Scientist: Let's start with the two chains. The target is the SNase domain and OB-fold nucleic acid-binding-like protein from Patescibacteria group.
Target sequence: MPKTKITEVIDGDTIKGPRKTFIRLAGVDAPEMGTKGGAAAKNELKDMVLGKTVSYTEDAISYGRIVGEVKLGSKSVNREMKKFVKKI
The binder is an 89-residue minibinder.
Starting binder sequence: NKLKKLEELKEKLKNVKEDFDFYLLIKEIFPLFYFNSPEIYKEFKETLKKKGLPPGAPSENEELARKKASKIINEFFEKIEKEIKKQAQ

The predicted pose of the binder on its target:
């Protein structure tokens, strides 16, 4: 399973690693940027993964992003973000 | 200025070459539609979904997906431009 350090959080469902590695969290539909829900989702994902090394699956491609399941150790980032987005 | 922003986005759409830059452009377009006409924004999102083109939808041919999405975006640029001009009257 590939691993990458997260160098930037783009929005509430898209993260970036080195060498133009862009990953979209499968199954997470963050609110639109420009809304307060969108900013909240981006900040929550940033708090969770920024500067850390994650593992990820490569399930598909969507607009230059790897679509997959992202884990931080045993923790599913996709599951945590899905729960967060549902609450806001 | 909303019309100035719209013209900037049209020009960016003409010039975009990379798949991720296209994604970023879509994310810039969504708020313009959302805040100027929730109705047009909803129609745009539904049209992309119906065609299998929303952000996050799997693609087997990224260049074709961009071309199809670009055509839809240009159609909706015309709709939102008319709405913005109508609101300014």
């Amino acid at each position: 399973m590939p691993k990458t350090k997260i160098t930037e959080v783009i929005d509430g469902d898209t993260i970036k690693g080195p060498r133009k590695t862009f990953i979209r969290l499968a199954g997470v539909d963050a609110p639109e940027m420009g809304t307060k829900g969108g900013a909240a989702a981006k900040n929550e994902l940033k708090d969770m993964v920024l500067g850390k090394t994650v593992s990820y699956t490569e399930d598909a491609i969507s607009y230059g992003r790897i679509v997959g399941e992202v884990k931080l150790g045993s923790k599913s980032v996709n599951r945590e973000m899905k729960k967060f987005v549902k609450k806001i | 200025n909303k019309l100035k922003k719209l013209e900037e986005l049209k020009e960016k759409l003409k010039n975009v070459k990379e798949d991720f830059d296209f994604y970023l452009l879509i994310k810039e377009i969504f708020p313009l539609f959302y805040f100027n006409s929730p109705e047009i924004y909803k129609e745009f999102k539904e049209t992309l979904k119906k065609k299998g083109l929303p952000p996050g939808a799997p693609s087997e041919n990224e260049e074709l997906a961009r071309k199809k999405a670009s055509k839809i975006i240009n159609e909706f640029f015309e709709k939102i431009e008319k709405e913005i001009k109508k609101q300014a009257q």
How does the starting design sit?

Colleague: Mostly through its second helix. Binder Phe20 packs on target Ile10, Thr14, Phe22 and Arg65, while Tyr23 packs on target Thr14 and Arg65 and hydrogen-bonds to Asp11, Thr14 and Arg65. Binder Asp19, Phe22 and Ile26 lean on target Tyr63. Further along, Lys27, Phe30, Tyr41 and Lys45 meet target Glu32, and Tyr34 and Phe35 reach Thr35. The loop from Leu53 to Ser59 runs its backbone along target residues 61 to 63, and Glu62, on helix 4, holds the same edge. Both the poses and the rankings come from a structure prediction model scoring the interface; nothing here is measured at the bench.

Scientist: The first mutation is Lys27 to Gln, on helix 2. What does it change?

Colleague: Lys27 forms a salt bridge with target Glu32. The mutation scores level with the baseline, which stays as it is. Gln27 makes only slight contact with target Asp11. The charge pair is lost at no visible cost, so it probably contributes little to the score.

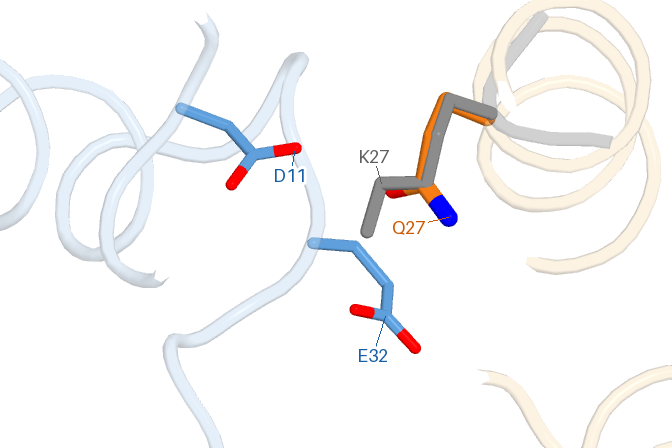
Close-up of Lys27 to Gln with target Asp11 and Glu32; the old side chain is gray, the new one orange and the target's residues blue. Here and below, any dashes link polar atoms that lie close in one sampled model; some don't hold up in repeat predictions, and the text doesn't count them.

Scientist: Next is Ile72 to Val, on helix 4. Does so small a trim matter?

Colleague: Ile72 has no steady contact with the target. Even so, the design ranks far lower than the baseline, which we keep. The model no longer settles on a reliable placement for the binder. The contacts don't explain this.

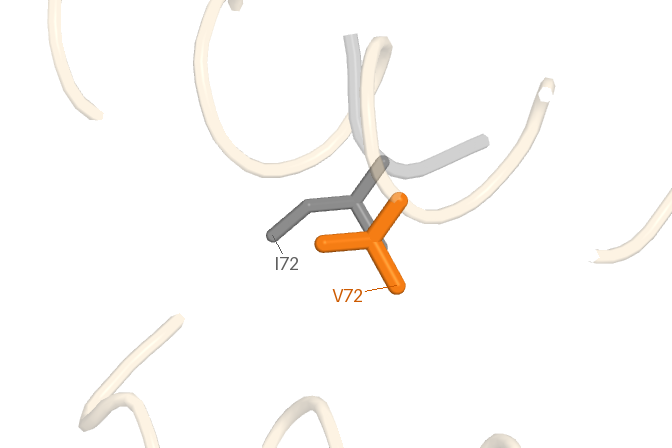
Close-up of Ile72 to Val, with no target residue close enough to be drawn.

Scientist: Then two mutations together: Pro55 to Val in the loop and Glu62 to Leu on helix 4.

Colleague: Pro55 only grazes target Arg24, Ser62, Tyr63 and Arg65. Glu62 does more: it packs on target Ile61 and Tyr63, and its side chain hydrogen-bonds to the backbone of Tyr63 and Gly64. The pair is far inferior by the score, and the baseline stands. No dependable pose remains to read contacts from. Leu can't make Glu62's hydrogen bonds, which may matter, but this design can't separate the two mutations.

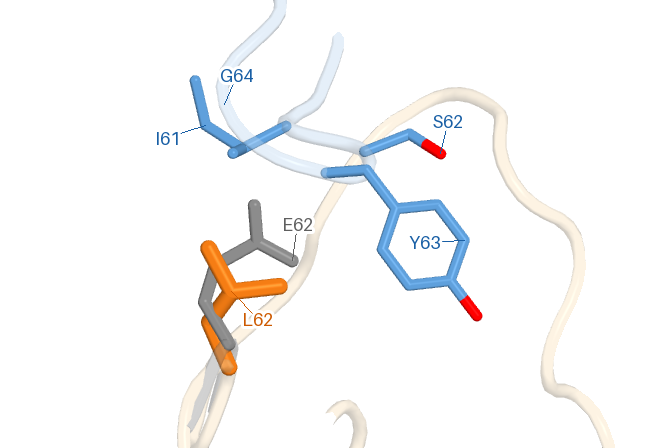
Close-up of Glu62 to Leu, the variant laid onto the earlier design's pose, with target Ile61, Ser62, Tyr63 and Gly64.

Scientist: What about Glu62 to Asn alone, which keeps a polar side chain?

Colleague: The same packing and hydrogen bonds are at stake. This one, too, falls far below the baseline, which is unchanged, and the predicted placement is again unreliable. Asn is polar but shorter and uncharged, so polarity alone is apparently not enough at this position.

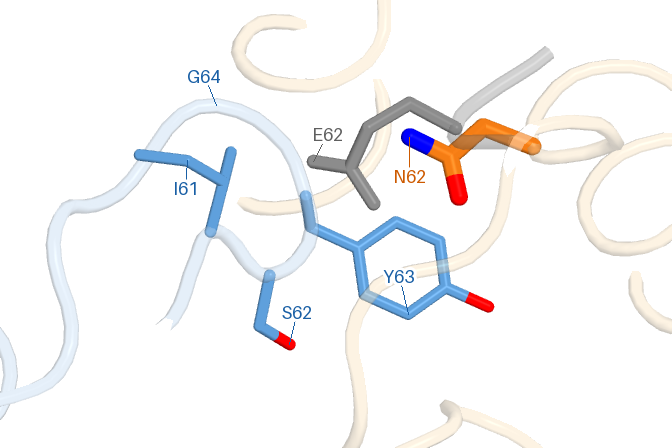
Close-up of Glu62 to Asn with target Ile61, Ser62, Tyr63 and Gly64.

Scientist: Back to helix 2, with Lys27 to Phe. Could an aromatic ring do well there?

Colleague: Lys27 still has its salt bridge with target Glu32 in the baseline. With Phe, the design is a much poorer predicted binder, so the baseline holds. The model finds no trustworthy pose. Gln is tolerated here and Phe is not, which suggests that the spot, close to acidic Asp11 and Glu32, accepts a polar side chain but not a bulky, greasy one.

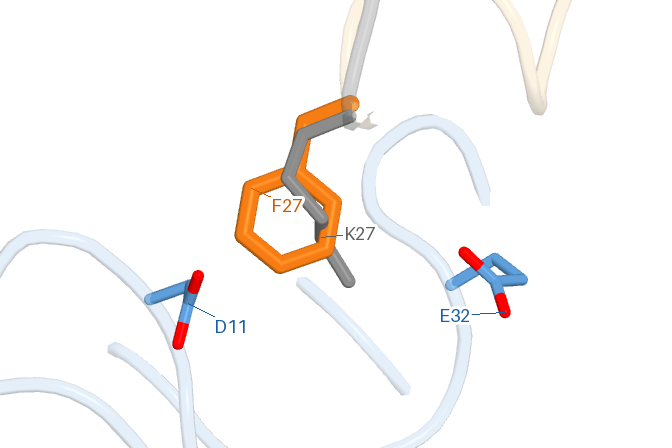
Close-up of Lys27 to Phe, the variant laid onto the earlier design's pose, with target Asp11 and Glu32.

Scientist: Another pair on helix 2: Phe20 to Met and Ile26 to Ser.

Colleague: Phe20 packs on target Ile10, Thr14, Phe22 and Arg65, and Ile26 packs on target Tyr63. Together the mutations underperform badly in silico, and the baseline remains. The binder's position becomes uncertain. Both changes remove hydrophobic or aromatic character that touches the target, a plausible cause, though the blame can't be divided between them.

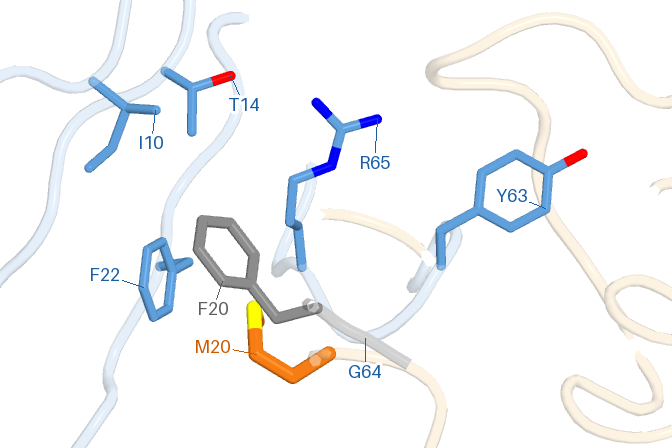
Close-up of Phe20 to Met with target Ile10, Thr14, Phe22, Tyr63, Gly64 and Arg65.

Scientist: In the loop, Ala57 to His?

Colleague: Ala57 offers its backbone, which hydrogen-bonds to target Ser62. The His version ranks far below the baseline, so we don't carry it forward. His57 has no lasting contact with the target, and the backbone bond is gone. The likely reason is size: a tiny side chain gives way to a much larger one where the loop runs close to the target.

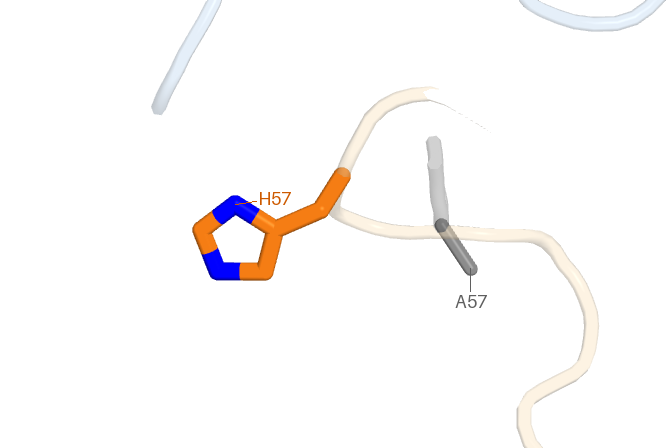
Close-up of Ala57 to His, the old binder laid onto the new pose, with no target residue close enough to be drawn.

Scientist: Now Phe30 to Asn on helix 2, together with Pro58 to Ile in the loop.

Colleague: Phe30 packs on target Glu32, while Pro58 makes only light contact with target Ala60 and Ile61. The double mutant is far inferior by the score, and the baseline is kept. Its pose can't be relied on. Losing the aromatic ring at 30 may hurt, but so may the new side chain at 58, and nothing here isolates either.

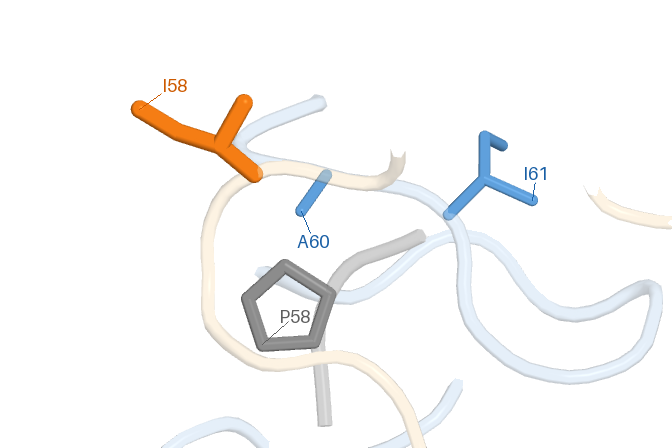
Close-up of Pro58 to Ile, the variant laid onto the earlier design's pose, with target Ala60 and Ile61.

Scientist: Tyr23 to Phe removes just one hydroxyl. What follows?

Colleague: Tyr23 packs on target Thr14 and Arg65 and hydrogen-bonds to Asp11, Thr14 and Arg65. Without the hydroxyl, the design scores below the baseline, though it doesn't collapse, and the baseline stays. Phe23 keeps the packing but loses all the hydrogen bonds. Lys27 picks up a salt bridge with target Asp11, which evidently doesn't compensate. The lost hydrogen bonds are the likely cost.

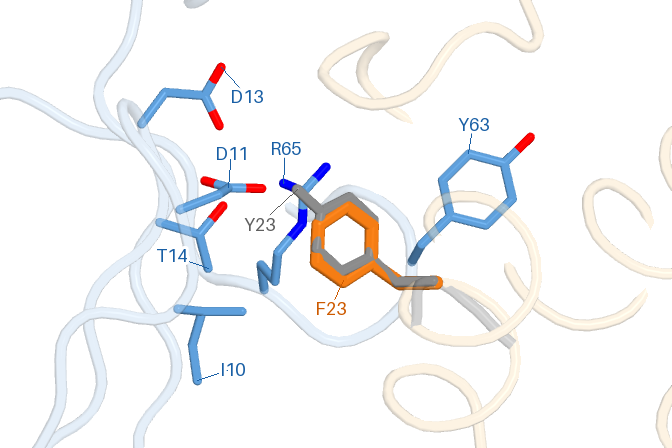
Close-up of Tyr23 to Phe with target Ile10, Asp11, Asp13, Thr14, Tyr63 and Arg65.

Scientist: And Ser59 to Ile, at the end of the loop?

Colleague: Ser59 pairs backbone to backbone with target Ile61, and its side chain adds little. The Ile version outperforms the baseline in silico and becomes the new baseline. Ile59 keeps that backbone pairing and also packs on target Ser62 and Tyr63. Nearby, Pro55 gains backbone hydrogen bonds to target Ser62 and Arg65, while Gly56 loses its own to Ser62. The added hydrophobic contact probably helps.

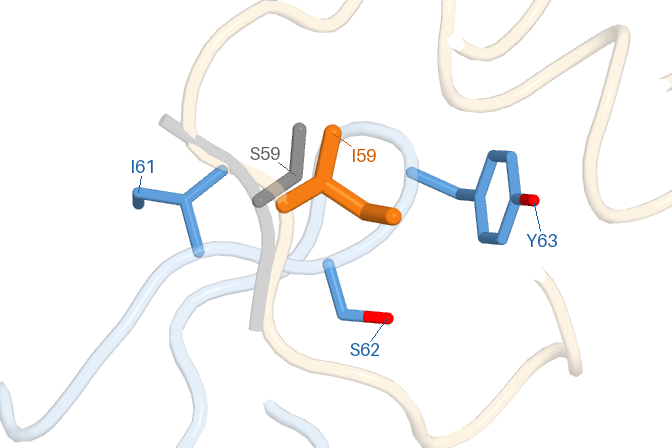
Close-up of Ser59 to Ile with target Ile61, Ser62 and Tyr63.

Scientist: On that new baseline, what does Lys68 to Arg do on helix 4?

Colleague: Lys68 has no steady contact with the target. The mutation ranks level with the baseline, so nothing is carried forward. Arg68 doesn't reach the target either, and the positive charge is preserved, so little change is to be expected.

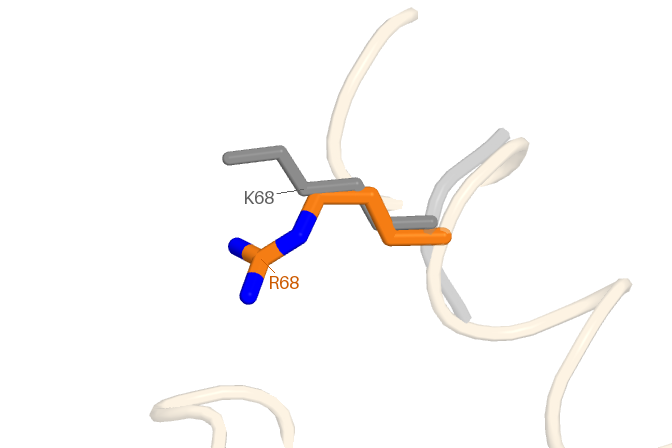
Close-up of Lys68 to Arg, with no target residue close enough to be drawn.

Scientist: Ile59 to Val trims the side chain we have just added. Is the smaller one enough?

Colleague: Ile59 packs on target Ser62 and Tyr63 besides its backbone pairing with Ile61. Val is a poorer predicted binder, and Ile59 stays in the baseline. The backbone pairing survives, but the side-chain packing disappears, as does Ile26's contact with target Tyr63. Val is probably too short to fill the space as well.

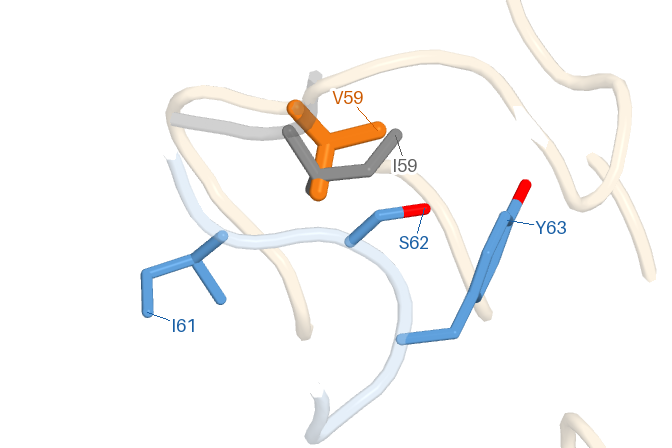
Close-up of Ile59 to Val with target Ile61, Ser62 and Tyr63.

Scientist: Lys27 to Gln returns, this time with Pro54 to Ala in the loop.

Colleague: Lys27 holds its salt bridge with target Glu32, and Pro54 just brushes target Tyr63. The pair ranks higher than the baseline and replaces it. Gln27 lies lightly against target Asp11 and Glu32, and Ala54 against Ser62 and Tyr63. Phe20 loses its packing on Thr14, and Ile26 its packing on Tyr63, so the contacts don't account for the gain. Gln27 alone is neutral in the starting design, which hints at Ala54 or the combination, but Ala54 is never tested by itself.

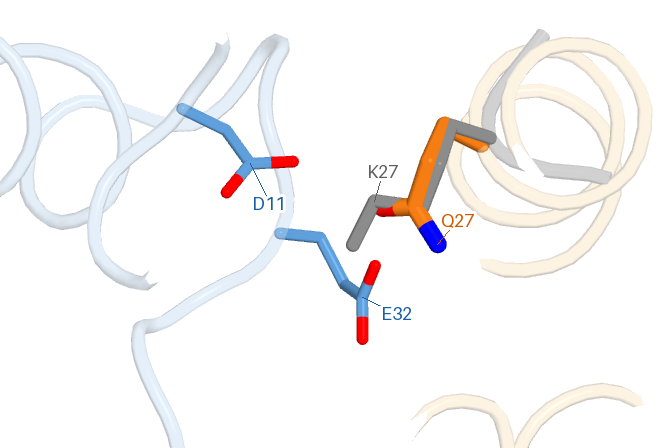
Close-up of Lys27 to Gln with target Asp11 and Glu32.

Scientist: With both of those in place, what about Asn74 to Glu on helix 4?

Colleague: Asn74 has no steady contact with the target. The design is on a par with the baseline, which is retained. Glu74 doesn't touch the target either, so the added negative charge seems to have nothing nearby to act on.

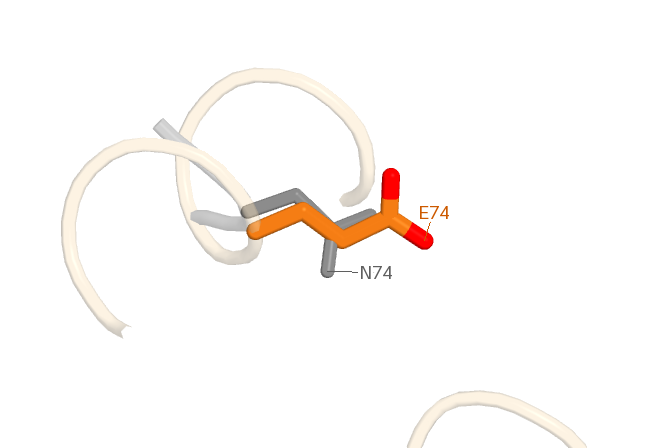
Close-up of Asn74 to Glu, with no target residue close enough to be drawn.

Scientist: And Lys2 to Ser, on the first helix?

Colleague: Lys2 is also clear of the target. Its replacement scores about the same, and the baseline doesn't move. Ser2 makes no contact. Elsewhere Phe20 regains its packing on target Thr14, while Tyr34 loses Thr35 and Phe35 loses Gly34, small shifts that leave the ranking where it was.

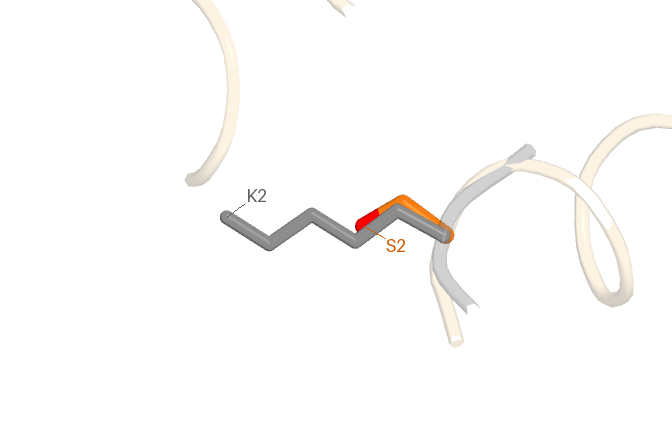
Close-up of Lys2 to Ser, with no target residue close enough to be drawn.

Scientist: Phe35 to Gln puts a polar side chain at the far end of helix 2. How does that fare?

Colleague: Phe35 packs on target Gly34 and Thr35. The mutant neither outperforms nor underperforms the baseline, so Phe35 stays. Gln35 has no steady contact, and Tyr34 lets go of Thr35, while Phe20 packs on Thr14 again. The aromatic contact at this edge is apparently dispensable.

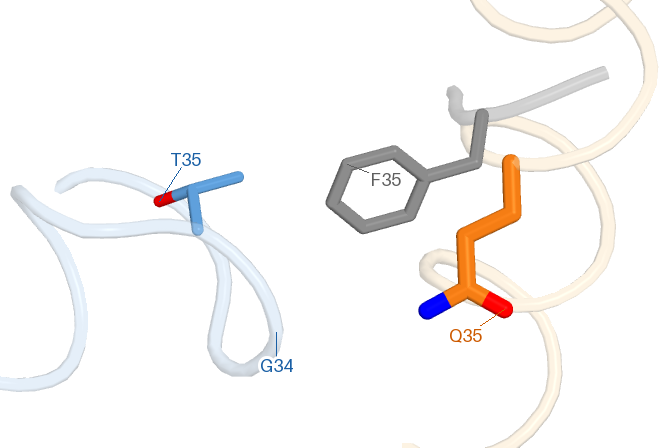
Close-up of Phe35 to Gln with target Gly34 and Thr35.

Scientist: And Leu53 to Phe, at the start of the loop?

Colleague: Leu53 contributes a backbone hydrogen bond to target Tyr63. The design is equal to the baseline by the score, and Leu53 is kept. Phe53 makes the same backbone bond, which may be why the side chain matters so little. Phe20 and Pro31 gain contacts with target Thr14 and Gly34, while Phe35 and Tyr41 lose theirs with Gly34 and Glu32.

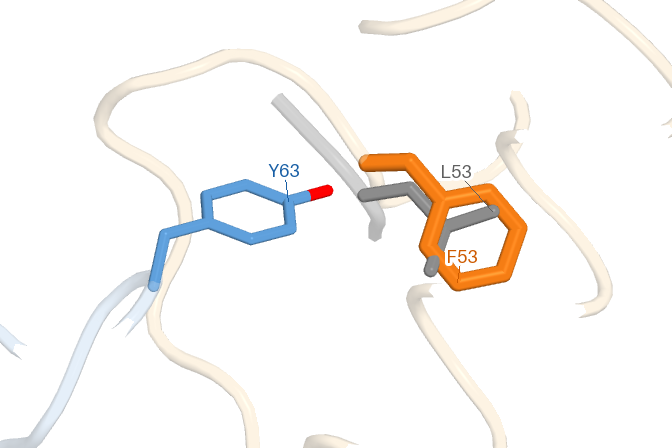
Close-up of Leu53 to Phe with target Tyr63.

Scientist: So which design ends up on top?

Colleague: The one carrying Ser59 to Ile, Lys27 to Gln and Pro54 to Ala. It is superior to the starting design by the score, and its predicted interface is confident.
Final binder sequence: NKLKKLEELKEKLKNVKEDFDFYLLIQEIFPLFYFNSPEIYKEFKETLKKKGLAPGAPIENEELARKKASKIINEFFEKIEKEIKKQAQ

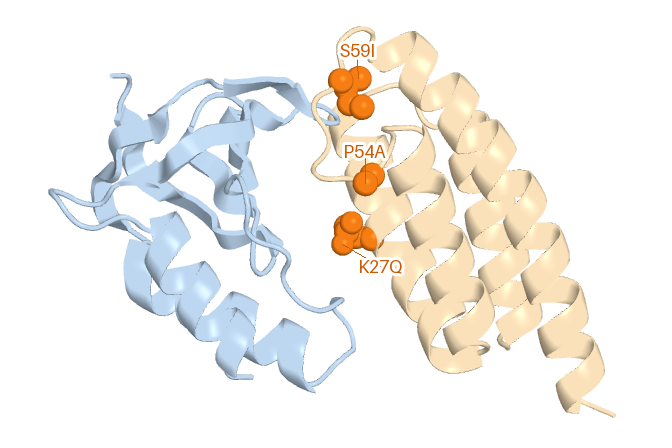
The whole final complex, with the target in pale blue, the binder in pale orange and the side chains that differ from the start as orange spheres.

Scientist: What does this target want from a binder, then?

Colleague: The predictions favor a helix that brings aromatic side chains to the target's strands, with a loop running close beside it. At 23, keep Tyr: it needs both its ring and its hydroxyl to serve Asp11, Thr14 and Arg65. At 62, keep Glu, since neither Asn nor Leu holds up, though Leu is tried only alongside another mutation. At 59, favor Ile, which packs on Ser62 and Tyr63 better than Ser or Val. At 57, stay small and avoid His.

At 27, a polar side chain such as Lys or Gln suits the acidic surroundings, and Phe is one to avoid. Hydrophobic side chains at 20 and 26, and Phe30 with Pro58, look worth keeping, but those mutations are tested only in pairs. Ala54 is promising on the same terms. Positions 35 and 53 tolerate change, as do 2, 68 and 74, away from the target. Distance is no guarantee, though: Ile72 touches nothing on the target, yet trimming it to Val costs the design its predicted pose.